The binder covers a largely hydrophobic surface on a short-chain dehydrogenase/reductase from Pentapetalae, where the edge of a β-sheet lies exposed between helices. It is a minibinder of 63 residues, with a strand that pairs along that edge and a helix resting on either side. Nothing here was measured: all structures and outcomes come from computational prediction.

The target sequence is MWWFERNDLSGFSASSTAEQVTEGIDGSGLTAIVTGASSGIGFETARVLALRGVHVVMAVRNIAAGNEVQGTIIKENPCAKVNAMELDLSSIASVRKFATEFNSSGLPLNILM

The starting binder is PKDKIIVIIFIPDDKDDKEKIEILLEAFKEYAKKNGLDKIEYYILPADAPDKEIFKILRKYLQ

Backbone model:
């Protein structure tokens, strides 16, 4: 196990680089799809975009894990617009279904990661 | 105020993942066509790209 000088264990600190880089930006009206949103850079991206008002669709393989991450984000930011959609990148059928469902949702797409 | 789509792709370790990413992109090109969106910007990054580079791209777009 490692630790950070600022006591960061998972990148949740208010001093994270993503928060600093995006400070002052208003992402209202934008929608992002973030793959791998349950951990790592995907989670940090989803969290920070939602903090800046972007509607984040978390594309996750495990929907239960995605709902847990959504709950974590909303607990920190009750105004966050974040939801999970199932995506299994090992399955071409899952990829096609995801694209069809998103395209049917009426949400704009501005960012895909 | 945004009239373009930004796609950030990390170089996949697996050829199969590349094909699946291409299928997803093709579906979203159809979305762009149907909705009159006229630009897609692609950024291709190594899998180990620093977080800073990713958020610089996002900040530029979000401004």
């Amino acid at each position: 196990m490692w630790w950070f000088e600022r006591n960061d264990l998972s990148g949740f600190s208010a001093s994270s680089t993503a928060e600093q880089v995006t400070e002052g930006i208003d992402g209202s009206g934008l929608t992002a799809i973030v793959t791998g949103a349950s951990s790592g850079i995907g989670f940090e991206t989803a969290r920070v975009l939602a903090l800046r008002g972007v509607h984040v669709v978390m594309a996750v393989r495990n929907i239960a894990a995605g709902n847990e991450v959504q709950g974590t984000i909303i607990k920190e930011n009750p105004c966050a617009k974040v939801n999970a959609m199932e995506l299994d990148l090992s399955s071409i059928a899952s990829v096609r279904k995801f694209a069809t469902e998103f395209n049917s949702s009426g949400l704009p797409l501005n960012i895909l990661m | 105020p945004k009239d373009k789509i930004i796609v950030i792709i990390f170089i996949p370790d697996d050829k199969d993942d590349k094909e699946k990413i291409e299928i997803l992109l093709e579906a979203f090109k159809e979305y762009a066509k149907k909705n009159g969106l006229d630009k897609i910007e692609y950024y291709i990054l190594p899998a180990d790209a620093p977080d800073k580079e990713i958020f610089k791209i996002l900040r530029k777009y979000l401004q």

Each step mutates the binder and compares the result with the reference, the best design so far. Residues belong to the binder unless identified as the target's.

What happens when Leu24Glu in the first helix is combined with Phe55Tyr and Leu58Trp in the second? The predicted effect is neutral, so the starting design remains the reference. The binder, however, sits quite differently. Phe55 lay among target residues including Ala18, Val21 and Thr45, whereas Tyr55 meets the target's Val95 and Leu112. Position 58 moves from target Ile111 to a patch around Leu87 and Phe98, and position 24 from target Val95 to Ile25. This step therefore says little about how these side chains would suit the original arrangement.

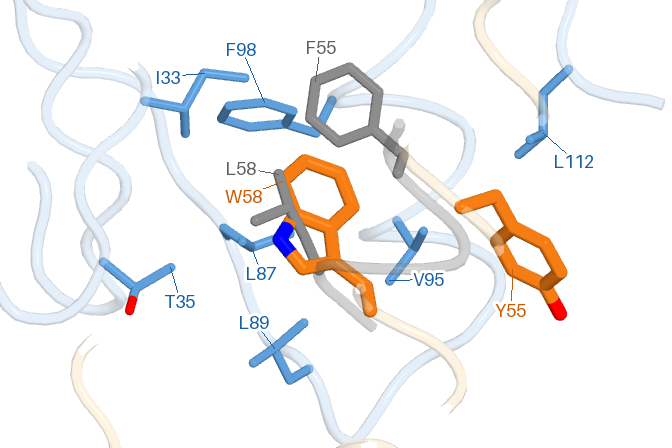
Phe55Tyr and Leu58Trp near target Leu87, Val95, Phe98 and Leu112, with the old binder laid onto the new pose; old side chains are gray, new ones orange and target residues blue. The close-ups each come from a single predicted structure, whose polar contacts are dashed; the text follows the consensus of the predictions, so the two can differ.

Does Asn35Gln, in the first helix, make a difference? Predicted affinity holds level, and the mutation is not kept. Asparagine had no consistent partner, while glutamine, longer by a methylene, reaches target Pro108. Elsewhere, Phe28 gains target Ala99 and Phe55 loses target Ile41. An added contact need not mean an improvement.

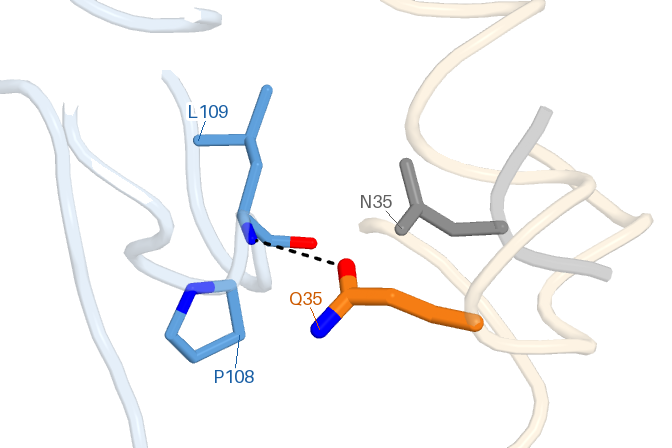
Asn35Gln beside target Pro108 and Leu109.

How does the same helix take Ala27Thr? Predicted binding is weaker, and the reference stands. Ala27 only grazed target Ala99, and with threonine the binder can no longer be placed reliably. Threonine is larger, branched at its β-carbon and less comfortable in a helix, so crowding or helix strain could be responsible.

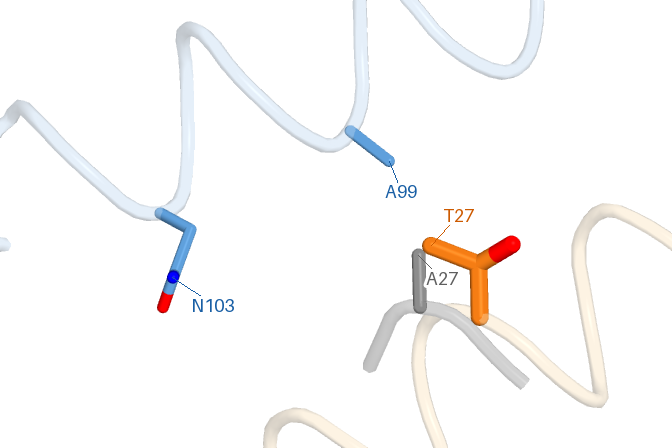
Ala27Thr with target Ala99 and Asn103.

What follows from Tyr61Phe, near the end of the second helix? Predicted affinity rises, and this becomes the reference. Removing the hydroxyl costs a hydrogen bond to target Asn110, but the ring still lies against that residue and target Ile111. Pro1 and Lys2 now form backbone hydrogen bonds with target Asn110, although Arg59 loses its bond to the backbone of target Val21. The hydroxyl's departure may let the binder's N-terminus settle against the target.

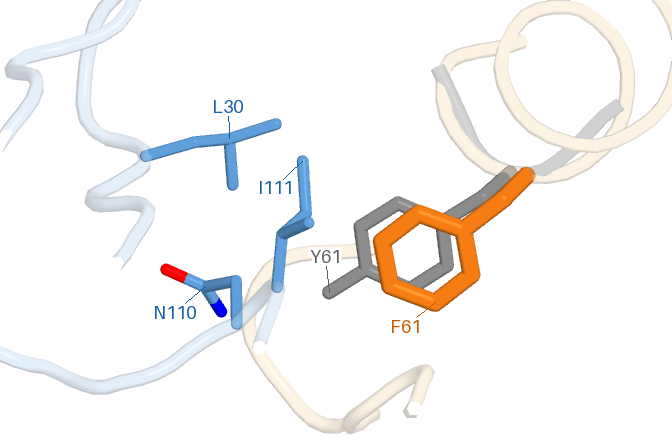
Tyr61Phe with target Leu30, Asn110 and Ile111.

What about Pro1Ala at the N-terminus, together with Ile23Thr and Leu58His in the helices? The predicted effect is strongly negative, and all are discarded. In the reference, Pro1 touches target Leu30, Ile23 rests on target Ile92 and Val95, and Leu58 covers target Ile111. The variant has no trustworthy placement. Putting polar groups on both helices' hydrophobic faces is a plausible cause, but the individual effects cannot be separated.

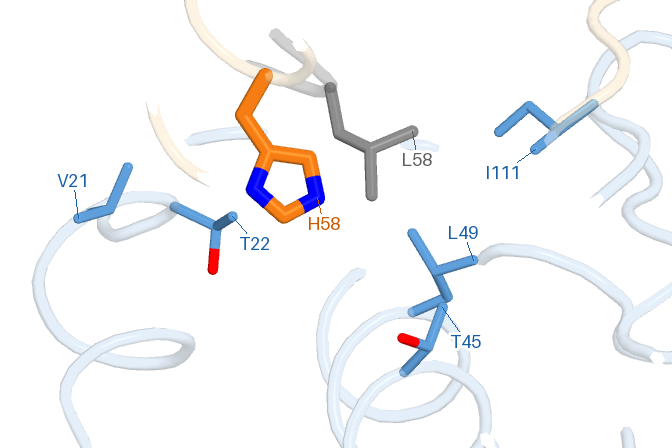
Leu58His, with the variant laid onto the earlier pose, near target Thr45, Leu49 and Ile111.

How do Ile8Leu in the strand and Leu24Phe in the first helix fare together? The pair is predicted to be deleterious and is dropped. Ile8 paired with the backbone of target Leu112 and touched target Met113, while Leu24 fitted against target Val95 and Phe98. The variant's position is uncertain. Leucine favors strands less than isoleucine does, and phenylalanine needs more room than leucine, so either could matter even though both are hydrophobic.

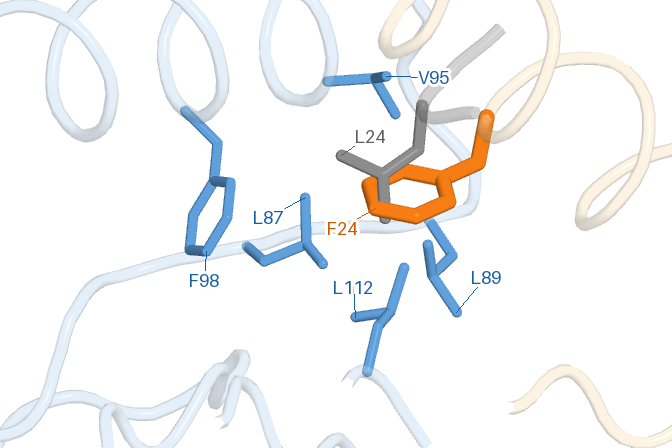
Leu24Phe with target Leu89, Val95, Phe98 and Leu112.

What if Ile5Phe and Val7Ala in the strand accompany Asn35Gln? Predicted binding is stronger, and all three pass into the new reference. Ile5 only brushed target Leu109 and Asn110, whereas Phe5 lies against both and reaches target Leu112. Ala7 retains valine's contact with that leucine. Gln35, unlike the asparagine, hydrogen-bonds to the backbone of target Leu107 and Leu109. The larger ring and smaller neighbor may complement each other, but no single mutation can be credited, and Asn35Gln alone was neutral earlier.

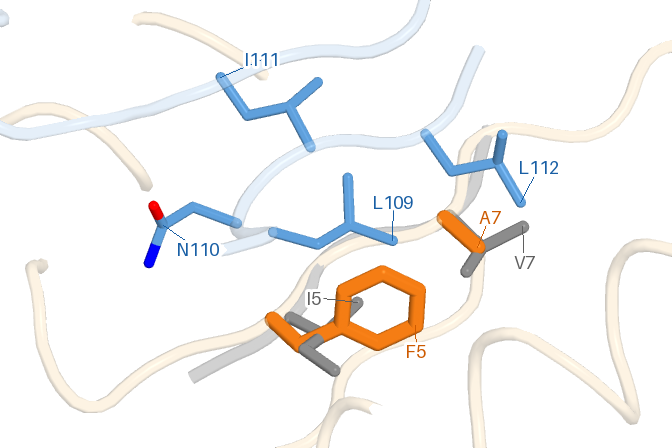
Ile5Phe and Val7Ala along target Leu109, Asn110, Ile111 and Leu112.

Do Leu37Ile in a loop and Ile54Leu and Leu62Met in the second helix change the picture? Together they are predicted to be neutral, and the reference is retained. Position 37 loses its faint touch on target Leu109 and Asn110. Position 54 keeps target Ile41 but gives up target Met113, while Met62 extends beyond target Ile25 to Arg52 and Val54. The binder shifts, gaining contacts through Lys4 and Phe5 and losing others through Pro1 and Lys2, in what seems an even trade.

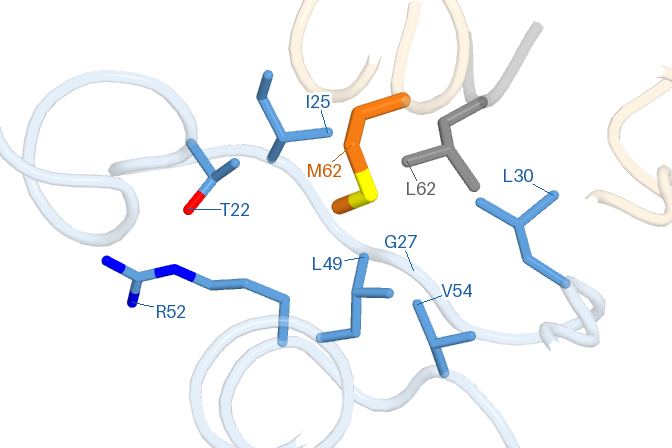
Leu62Met with target Ile25, Arg52 and Val54.

Is the strand sensitive to Ile6Leu? Predicted affinity is essentially unchanged, so isoleucine stays. Leucine loses the side-chain contact with target Ile111 but preserves the backbone hydrogen bonds to target Asn110 and Leu112. This suggests that backbone pairing matters more here than the choice between these isomers.

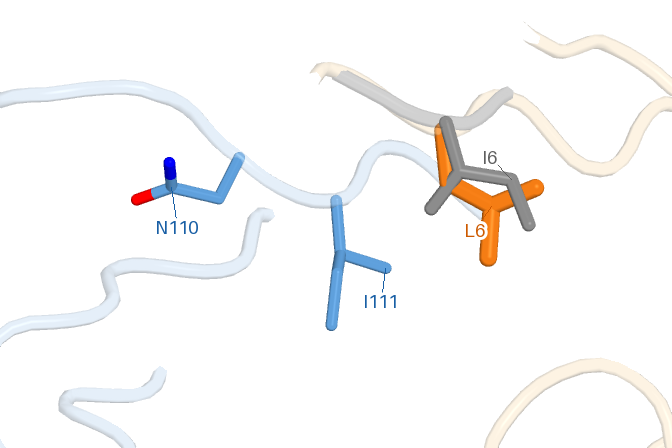
Ile6Leu beside target Asn110 and Ile111.

What does Leu58Lys do in the second helix? Predicted affinity falls sharply, and the mutation is rejected. Leucine covered target Ile111, and with lysine no dependable complex emerges. Burying a charge on this nonpolar surface is probably costly. That reading fits the earlier loss involving histidine, while the largely nonpolar tryptophan was tolerated, albeit with other mutations and in another pose.

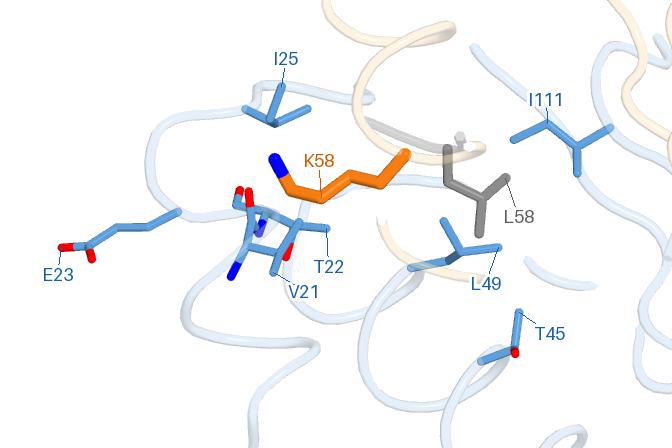
Leu58Lys, with the variant laid onto the earlier pose, near target Val21, Ile25, Leu49 and Ile111.

And Asp51Met, at the start of that helix? Predicted binding is about the same, leaving the reference in place. Aspartate touched target Ile41, and methionine reaches target Glu44 as well. Phe55 exchanges target Ile41 for Thr22 and Val48, and Leu58 takes over target Met113 from Ile54. An uncharged chain seems well suited to these neighbors, yet the rearrangement brings no clear gain.

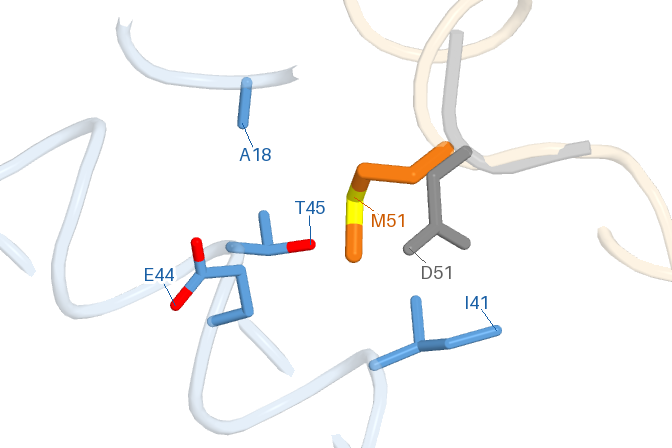
Asp51Met with target Ala18, Ile41, Glu44 and Thr45.

What happens when Ile6Leu is paired with Ile23Asn in the first helix? Predicted binding is far weaker, and neither is kept. The variant cannot be positioned with confidence. Since Ile6Leu alone was neutral against this reference, suspicion falls on Ile23Asn, which puts a polar amide where isoleucine covered target Ile92 and Val95. The earlier variant with threonine here also fared badly, consistent with a need for a hydrophobic side chain.

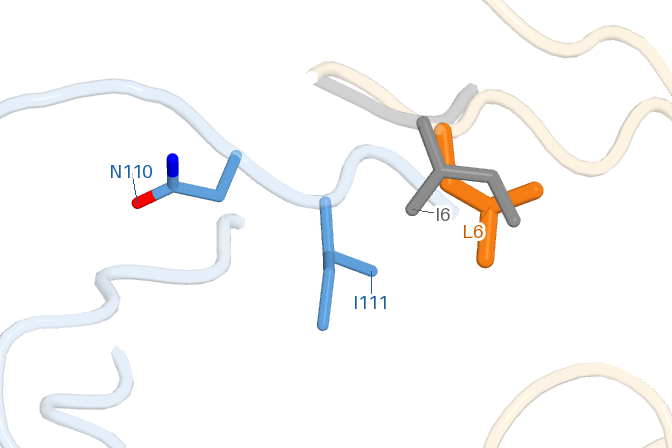
Ile6Leu with target Asn110 and Ile111.

Does reversing a charge in the second helix, with Lys52Glu, matter? The predicted effect is negligible, and lysine remains. Both side chains lean on target Thr17, so this contact appears indifferent to the sign of the charge.

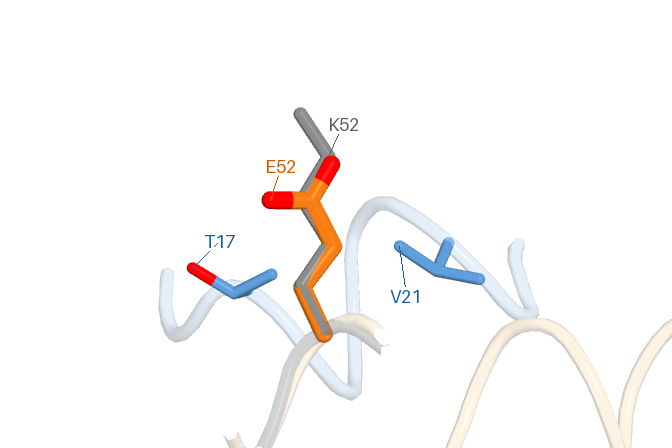
Lys52Glu near target Thr17 and Val21.

How does Asp51Met fare alongside Ile21Met in the first helix? The combination is predicted to be beneficial and becomes the reference. Met51 touches target Ala18, Ile41 and Glu44, and its neighbors rearrange as they did before. Position 21 has no lasting contact with the target as either residue. Because Asp51Met alone was neutral, Ile21Met seems to contribute, perhaps indirectly, but the contacts do not explain how.

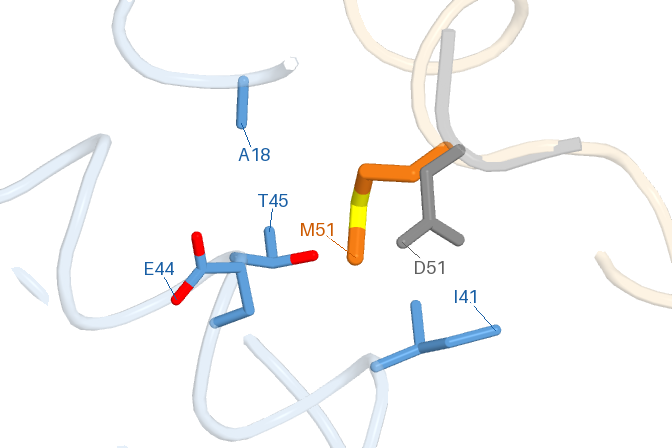
Asp51Met among target Ala18, Ile41, Glu44 and Thr45.

What comes of Met51Gly together with Ala49Ile in the preceding loop? Predicted affinity falls, so the reference is unchanged. Gly51 merely skims target Ile41 and gives up methionine's contacts with target Ala18 and Glu44. Ile49 loses even alanine's marginal contact with target Ile41, and Leu58 comes away from target Ile111 and Met113. Lost packing and a more flexible helix start may contribute, though neither mutation was tested alone.

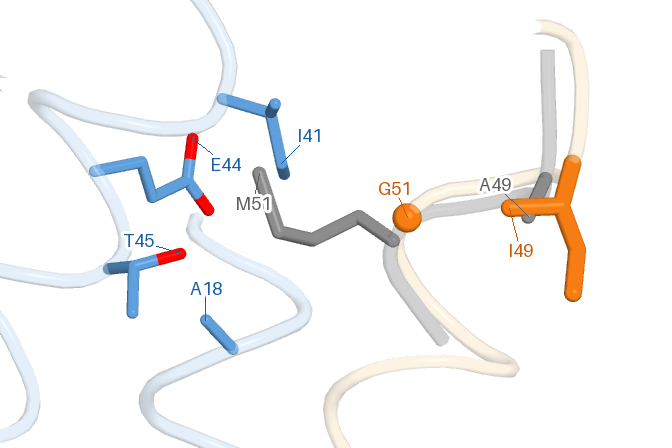
Met51Gly and Ala49Ile near target Ala18, Ile41 and Glu44.

What does glycine do in the first helix, as Lys20Gly? The predicted effect is positive, and the mutation is carried forward. Lysine lay across target Ser90, Ile92 and Val95, while glycine makes only glancing contact with target Leu89 and Val95. Asp16 now reaches target Ser90 and Asp17 meets target Leu89, despite also approaching the like charge of target Asp88. Removing the long side chain may allow this end of the helix to sit closer.

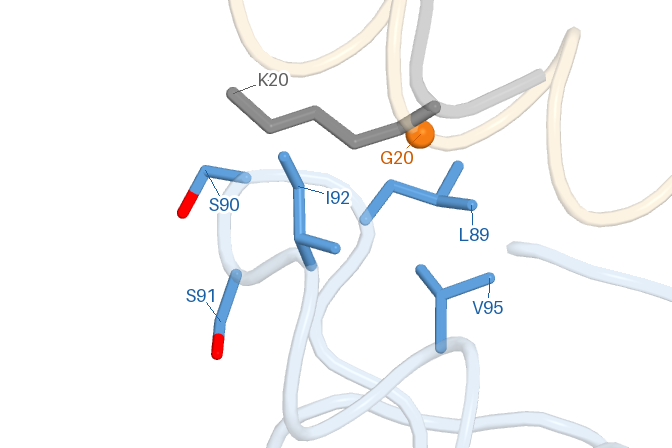
Lys20Gly with target Leu89, Ser90, Ile92 and Val95.

This last reference is the best design overall, carrying Ile5Phe, Val7Ala, Lys20Gly, Ile21Met, Asn35Gln, Asp51Met and Tyr61Phe. Its predicted binding is much stronger than that of the starting design, and its interface is modelled with confidence.

The final sequence is PKDKFIAIIFIPDDKDDKEGMEILLEAFKEYAKKQGLDKIEYYILPADAPMKEIFKILRKFLQ

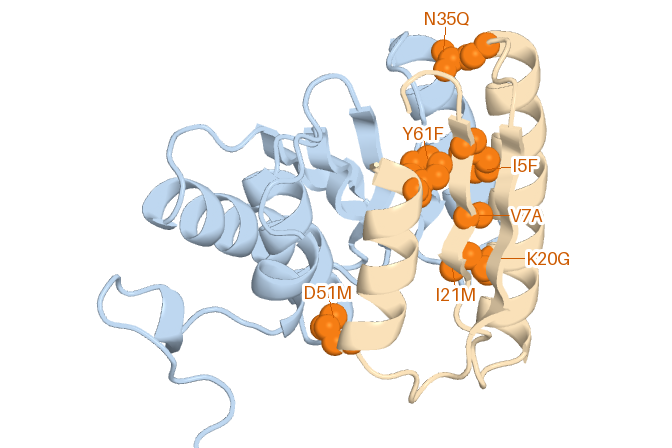
The whole final complex, with the target pale blue, the binder pale orange and side chains that differ from the start shown as orange spheres.

For this target, the predictions favor a strand whose backbone pairs with target Asn110 and Leu112 through positions 6 and 8, flanked by hydrophobic helix faces. On one side, Ile23, Leu24 and Phe28 cover the target's Ile92, Val95, Phe98 and Phe102. On the other, Phe55 sits among the target's Ala18, Val21, Thr45 and Val48, and Leu58 covers target Ile111. Phenylalanine is preferred to tyrosine at 61, and glycine to lysine at 20. Phe5, Ala7 and Gln35 are supported as a group, as are Met21 and Met51, while position 52 accepts either charge.

The predictions argue against polar or charged side chains at 23 and 58, and against threonine in place of the small Ala27. They also disfavor Ile8Leu with Leu24Phe, and Ala49Ile with Met51Gly, at least as pairs.